# Nanobody binding at the strand face of ThiS

A leucine on one strand of the bacterial thiamine biosynthesis protein ThiS lay at the centre of this site, where the starting nanobody's CDR2 and CDR3 loops converged.

The target: MITVLVNDVPRPADGDGTVAELLAGLAVPRRGVAVAVNGEVVRRADWPAHRLTEGDRVEVLTAAQGG

The starting nanobody: EVQLLESGGGLVQAGDSLRLSCAASGRTSSLAVMGWFRQAPGKEREFVAAIVLIVDITYYADSVKGRFTISRDNAKNTVYLQMNSLKPEDTAIYYCAASRTLSRRRIPLAGGYDYWGQGTQVTVSS

Structure prediction before any mutation:
Amino acid sequence: MITVLVNDVPRPADGDGTVAELLAGLAVPRRGVAVAVNGEVVRRADWPAHRLTEGDRVEVLTAAQGG
Amino acid sequence: EVQLLESGGGLVQAGDSLRLSCAASGRTSSLAVMGWFRQAPGKEREFVAAIVLIVDITYYADSVKGRFTISRDNAKNTVYLQMNSLKPEDTAIYYCAASRTLSRRRIPLAGGYDYWGQGTQVTVSS
Repeated sequence: MITVLVNDVPRPADGDGTVAELLAGLAVPRRGVAVAVNGEVVRRADWPAHRLTEGDRVEVLTAAQGG
Repeated sequence: EVQLLESGGGLVQAGDSLRLSCAASGRTSSLAVMGWFRQAPGKEREFVAAIVLIVDITYYADSVKGRFTISRDNAKNTVYLQMNSLKPEDTAIYYCAASRTLSRRRIPLAGGYDYWGQGTQVTVSS
């Protein structure tokens, strides 16, 4: 089990350790979501294949938060 | 390398509208966020608005919310700032900025941006 920072909050990266699995454990909208890992944008098509590493900084941005 | 070119500045009266454009050229495919800052004489450069380029997530300074709208043209890597209900305190040089990184906390900070335009003057008279 690895731990990542999601919007500065430590969270476990359970399951297969991908961005897609991490987001499945969060209540994010289906649309209007941007994800960056360590400052680099991860496109939605790449979420299922992008594996996370211990201590990764994951930024999840939504329209409600950007405002 | 990215170059940013602002246009659309000018002299207007209070209550008028003005639309600024910022065209990005060069290696633009990895840009993550573009935004607008402004600097009035004797003041520090302040955040105005930003847009996250992969989705249409927008951010605004409180002083411009409801009056200014940031948008973009996907085909041309051009960002717009529609400025309505202009006030004399909006008088400033407006700078376009861009970054290849996306960080929530750095979006309103000038230090979060790697590329800057030369600026366009907006003057709002009473």

All structures and mutation effects described here came from computation, and none was measured in an experiment. Residues are numbered sequentially along each chain, without an antibody numbering scheme.

That leucine, Leu61, formed a nonpolar surface with target Ala34, Ala36 and Val41. CDR2 lay toward the target's Gly32 loop and C-terminal tail, while CDR3 reached its Gly39 loop and the acidic Asp8 and Glu59.

## The nonpolar centre and its CDR2 flank

Round 1 tried T58L/L102W, and computed binding fell sharply. In CDR3, Leu102 had rested against target Ala36, Val41 and Leu61, with a backbone hydrogen bond to Gly39. In CDR2, the backbone of Thr58 had bonded to that of target Gly67. The variant could not be placed reliably, so its contacts were unknown, but tryptophan may have been too large for the leucine's seat.

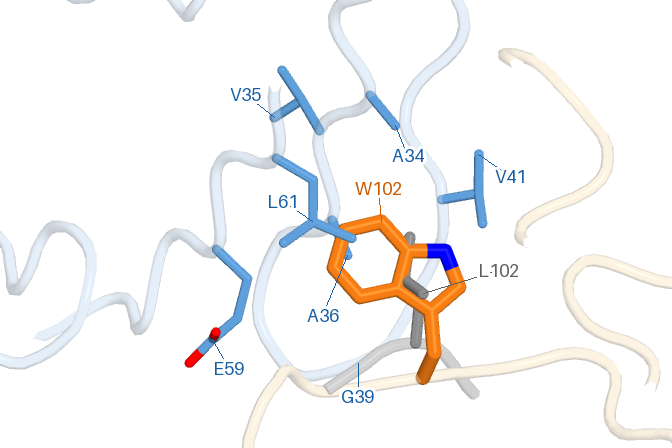
L102W near target Ala36, Val41 and Leu61, with the old side chain gray, the new one orange and target residues blue. Throughout, dashed lines are the polar contacts of just the one model drawn; a bond that most other predictions lack is treated as absent in the text.

The CDR2 pair V52L/I57F made a much poorer predicted binder in round 2. Binder Val52 had only grazed target Ala34 and Leu61, whereas Ile57 had fitted against Gly32 and Leu61 through Ala63. No dependable binding mode emerged. Both replacements were still hydrophobic, which suggested a problem of size or shape.

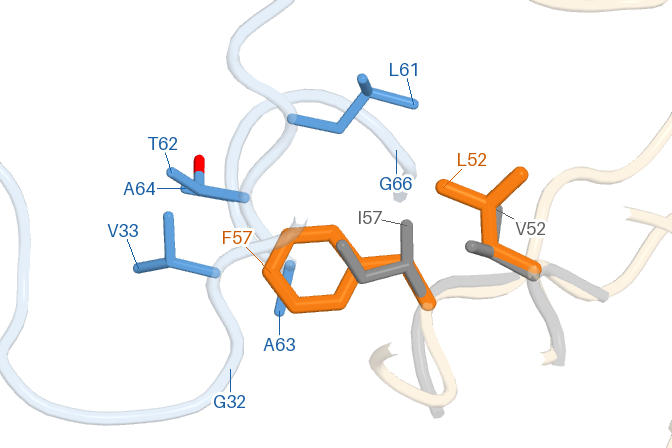
V52L/I57F laid onto the earlier pose, beside target Gly32, Leu61, Thr62 and Ala63.

With I54Q/S103P/R105S in round 3, computed binding went far down, and the docking became uncertain. Binder Ile54 had leaned on target Val41 and Arg43, Ser103 had skimmed target Glu59, and Arg105 had formed a salt bridge with target Asp8. Lost nonpolar surface, a stiffened loop and a missing charge were all possible causes.

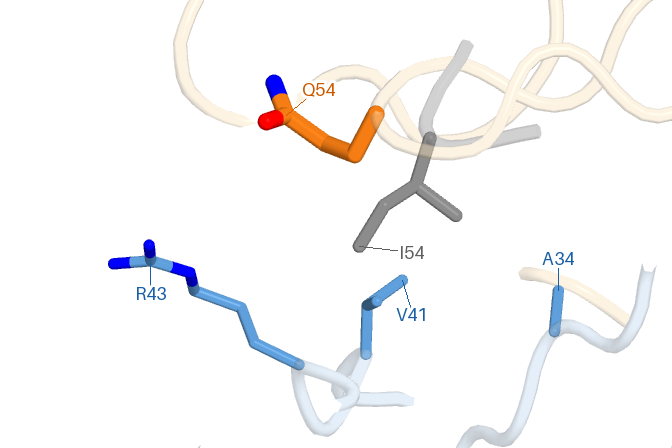
I54Q with target Ala34, Val41 and Arg43.

Round 4 combined A32S/I57W and gave a far poorer predicted binder, with no trustworthy structure of the complex. CDR1 residue Ala32 had made only marginal contact with target Val41. The more closely packed binder position 57 was the likelier culprit, since an aromatic ring there had also featured in round 2, though neither round isolated it.

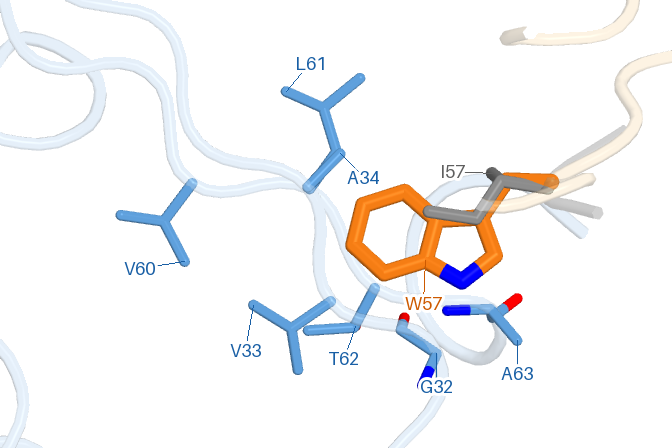
I57W overlaid on the earlier pose, among target Gly32, Val33, Leu61 and Thr62.

## CDR3 at the acidic edge

In round 5, T101S/R104K lowered computed binding greatly. Binder Thr101 had lain against target Gly39. Binder Arg104 had hydrogen-bonded to target Asn7, touched Leu61 and formed salt bridges with Asp8 and Glu59. Lysine kept the charge without arginine's branched hydrogen-bonding group, and serine lacked threonine's methyl, but with no settled pose it was unclear which difference mattered.

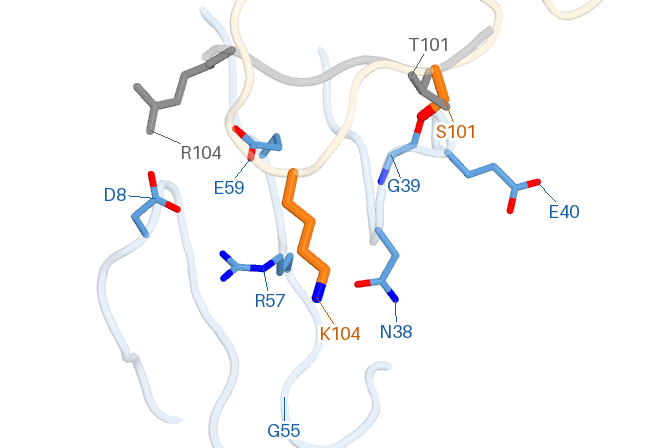
T101S/R104K set on the earlier pose, near target Asp8, Gly39 and Glu59.

Round 6 introduced V55A/R104E, and computed binding went up. Binder Glu104 gave up the arginine's salt bridges and its bonds to target Asn7, but stayed against Leu61 and used its own backbone to hydrogen-bond to Glu59. In CDR2, Ala55 retained contact with target Gly32 and Val33, and both it and Ile54 now reached target Ala34.

The smaller side chain may have let CDR2 settle closer. An acid beside two target acids was harder to rationalize, but the old salt bridges were evidently dispensable. Neither mutation could be credited alone, and this variant became the current lead.

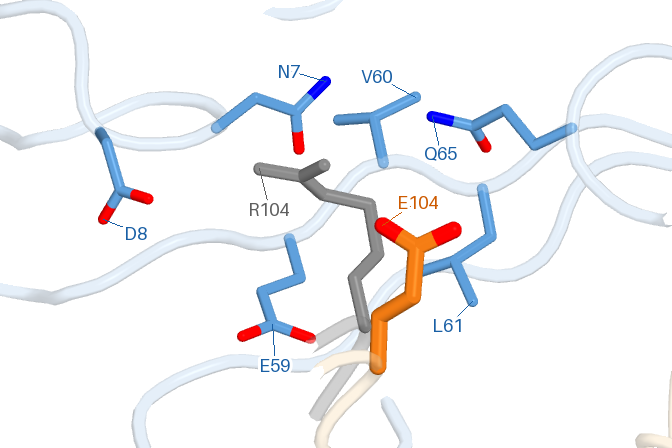
R104E beside target Asn7, Asp8, Glu59 and Leu61.

## Between the target's Gly39 and Gly32 loops

T101L/L102V, in round 7, was a much poorer predicted binder than the current lead and had no well-defined placement. Binder Thr101 had by now only brushed target Gly39, while Leu102 had still occupied the nonpolar centre. Valine, shorter and branched near the backbone, may have been unable to span target Ala36, Val41 and Leu61.

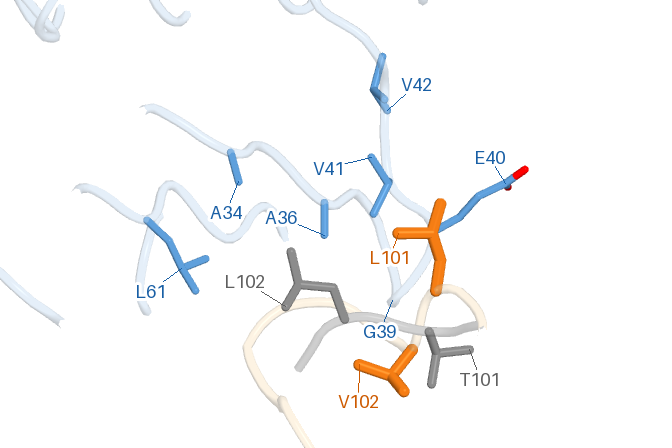
T101L/L102V superimposed on the earlier pose, with target Ala36, Gly39, Val41 and Leu61.

At the same positions, round 8 tried T101V/L102F, and computed binding dropped steeply. No reliable contacts could be read from the model. Phenylalanine offered ample nonpolar surface in place of binder Leu102, but its rigid ring perhaps fitted the target's strands poorly.

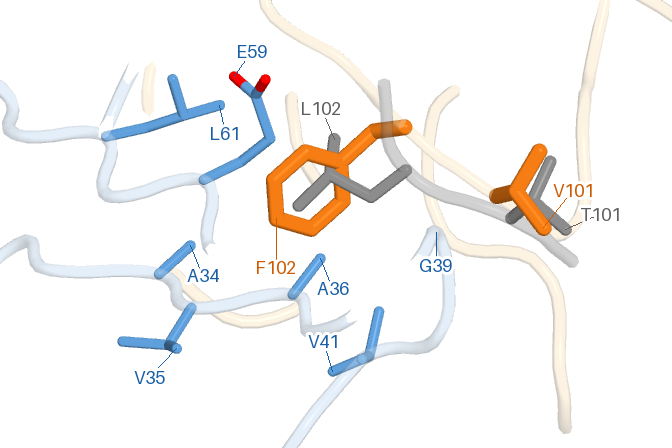
T101V/L102F near target Ala36, Gly39, Val41 and Leu61.

Round 9 brought A55T/T58H/L102M, which produced a far poorer predicted binder of uncertain orientation. Binder Ala55 had sat against target Gly32 through Ala34, and Thr58 had only skirted the target's tail. Even flexible methionine might have failed to reproduce leucine's branched shape, although the other two mutations clouded that inference.

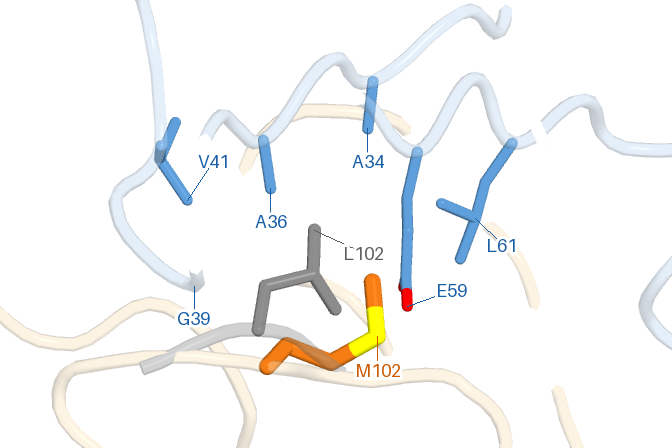
L102M placed on the earlier pose, among target Ala36, Val41 and Leu61.

After A55I/T101S in round 10, computed binding was down by a wide margin. Binder Ile55 met the same target residues as alanine had, Gly32 through Ala34, and Ser101 remained at the fringe of target Gly39. However, the nanobody shifted, and its Ile54 lost contact with target Ala34, Val41 and Arg43. Extra bulk at position 55 plausibly levered its neighbour away, though a role for Ser101 could not be excluded.

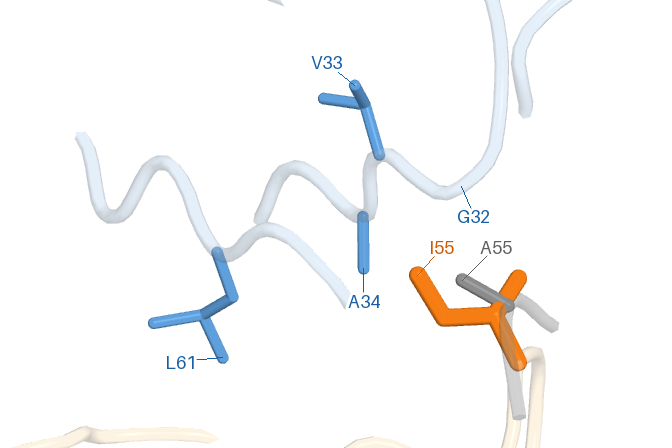
A55I with target Gly32, Val33, Ala34 and Leu61.

Round 11 paired T58L/T101R and yielded a better predicted binder. Before and after, binder position 58 only lightly touched target Gly66 and Gly67, as position 101 did Gly39, so the contacts did not explain the gain. Both mutations were carried into the current lead. The acceptance of Leu58 here also pointed toward Trp102 as the problem in round 1.

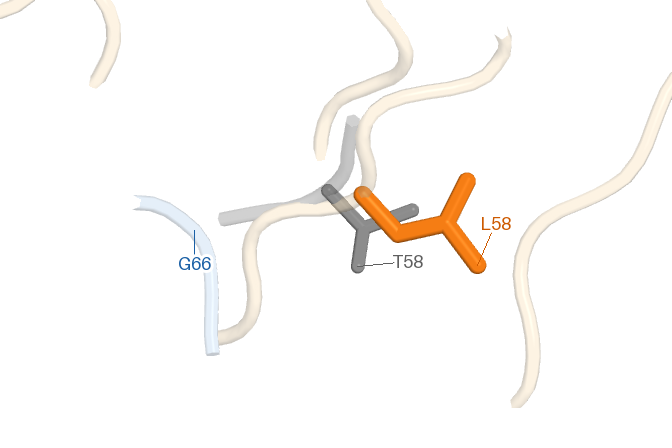
T58L beside target Gly66.

S29G/L102D sent computed binding far down in round 12, leaving no credible pose. CDR1 residue Ser29 had scarcely reached target Arg43, whereas binder Leu102 had covered the nonpolar centre. Burying a charged aspartate there would be expected to carry a heavy desolvation cost.

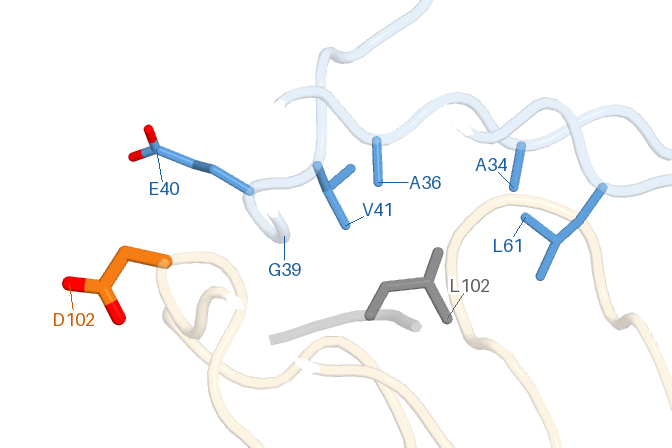
L102D laid over the earlier pose, near target Ala36, Val41 and Leu61.

In round 13, V52I/A55L made a much poorer predicted binder, whose position on the target was unresolved. Binder Val52 had been at the margin of target Ala34 and Leu61, with Ala55 against target Gly32 and Val33. Both side chains grew, consistent with the limited room beneath CDR2 suggested by rounds 2 and 10.

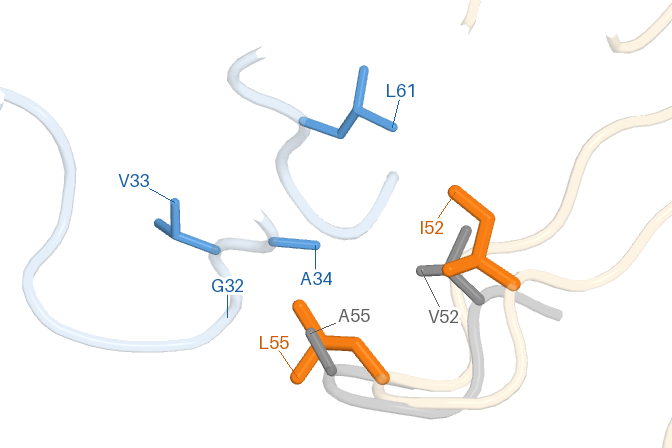
V52I/A55L with target Gly32, Val33, Ala34 and Leu61.

## Around target Asn38 and Glu59

Round 14 tested A55V/S103Y/E104L, and computed binding rose. Binder Ser103 had been hydrogen-bonded to target Glu59. Tyrosine instead lay across target Asn38, Gly39 and Glu59 and bonded to the Asn38 backbone. Binder Leu104 preserved the backbone bond to target Glu59 and the contact with Leu61 while adding Asn7. The restored binder Val55 met target Val33 and Ala34, and Arg105 gained packing against target Asp8.

Broader coverage by the ring and removal of an acid from an acidic neighbourhood could both have helped, but their shares were not separable. This variant became the current lead.

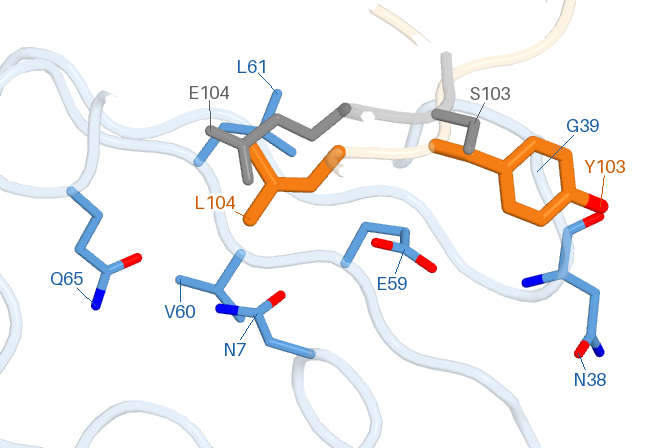
S103Y/E104L among target Asn7, Asn38, Gly39, Glu59 and Leu61.

With Y59V/Y103N, round 15 gave a far poorer predicted binder that could not be docked with confidence. CDR2 residue Tyr59 had spanned target Leu61 and Gly66, and binder Tyr103 had covered the target's Asn38 loop. The shorter replacements probably lacked the reach for those contacts.

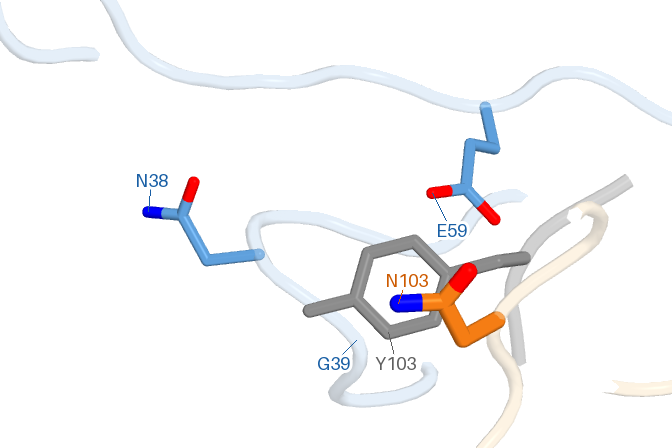
Y103N near target Asn38, Gly39 and Glu59.

Round 16 applied I54P/Y103L/L104Y, and computed binding fell heavily. Binder Pro54 lost target Val41 and hardly met Arg43, while Leu103 kept only a faint contact with target Glu59. Binder Tyr104 lay against target Asn7, Glu59 and Leu61 but lacked the backbone hydrogen bond.

Elsewhere, target Gly39 lost both its packing with binder Arg101 and its backbone bond to Leu102, and binder Arg105 no longer packed against target Asp8. New contacts, from binder Val52 to target Leu61 and from binder Leu102 to target Ala34 and Val35, apparently did not compensate.

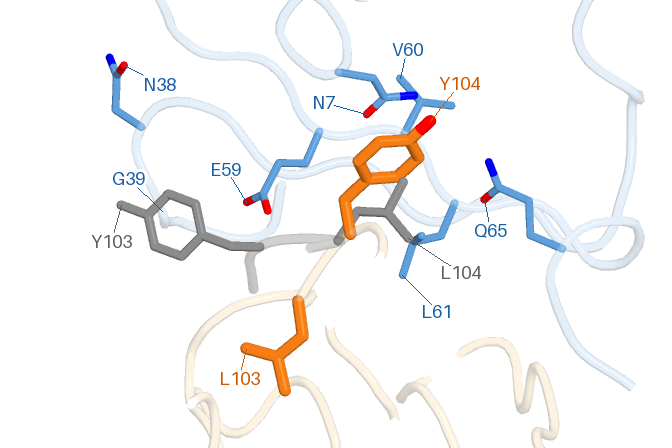
Y103L/L104Y with target Asn7, Asn38, Glu59 and Leu61.

S99Q/Y103S/R105V was a much poorer predicted binder in round 17, with no dependable pose. Binder Ser99 had lacked any consistent target contact. Removal of the Tyr103 ring, or of the charge that paired binder Arg105 with target Asp8, therefore seemed the likelier cause.

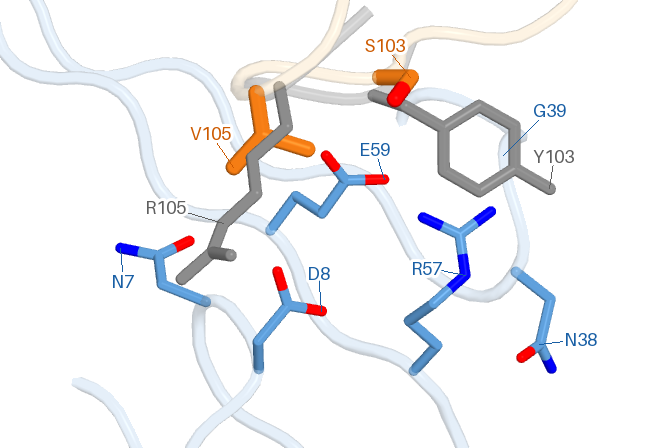
Y103S/R105V beside target Asp8, Asn38, Gly39 and Glu59.

## The whole interface

The round 14 design was the best overall. It differed from the start by T58L/T101R/S103Y/R104L and was a far better predicted binder, with a confidently modelled interface. In that model, binder Arg101 rested on target Gly39 and hydrogen-bonded to the Asn38 backbone.

Its sequence: EVQLLESGGGLVQAGDSLRLSCAASGRTSSLAVMGWFRQAPGKEREFVAAIVLIVDILYYADSVKGRFTISRDNAKNTVYLQMNSLKPEDTAIYYCAASRRLYLRRIPLAGGYDYWGQGTQVTVSS

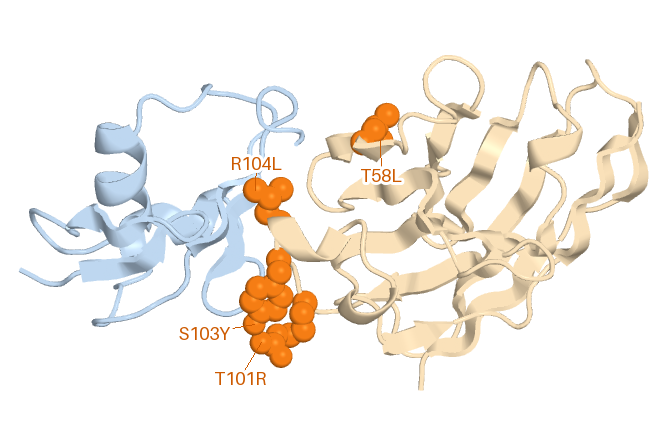
The whole final complex, with the target pale blue, the binder pale orange and side chains that differ from the start as orange spheres.

The predictions favored a binder that covered the target's nonpolar centre with moderately sized aliphatic side chains. Binder Leu102 sat on target Ala36, Val41 and Leu61, flanked by Ile54, Ile57 and Leu104, with alanine or valine at position 55. Backbone hydrogen bonds tied binder positions 102 and 104 to target Gly39 and Glu59. At the rim, the favored design used longer residues with polar ends: Tyr59 toward the target's tail, Arg101 and Tyr103 at its Asn38 loop, and Arg105 opposite its Asp8. Position 104 needed no positive charge.

The predictions disfavored every variant that replaced binder Leu102 or Ile54, put an aromatic ring at 57, enlarged 52, went beyond valine in size at 55, or removed Tyr59, Tyr103 or Arg105. Because each round combined mutations, these were patterns across variants and not isolated effects. Together they favored preserving the close aliphatic fit at the centre and seeking added contact along the CDR3 rim.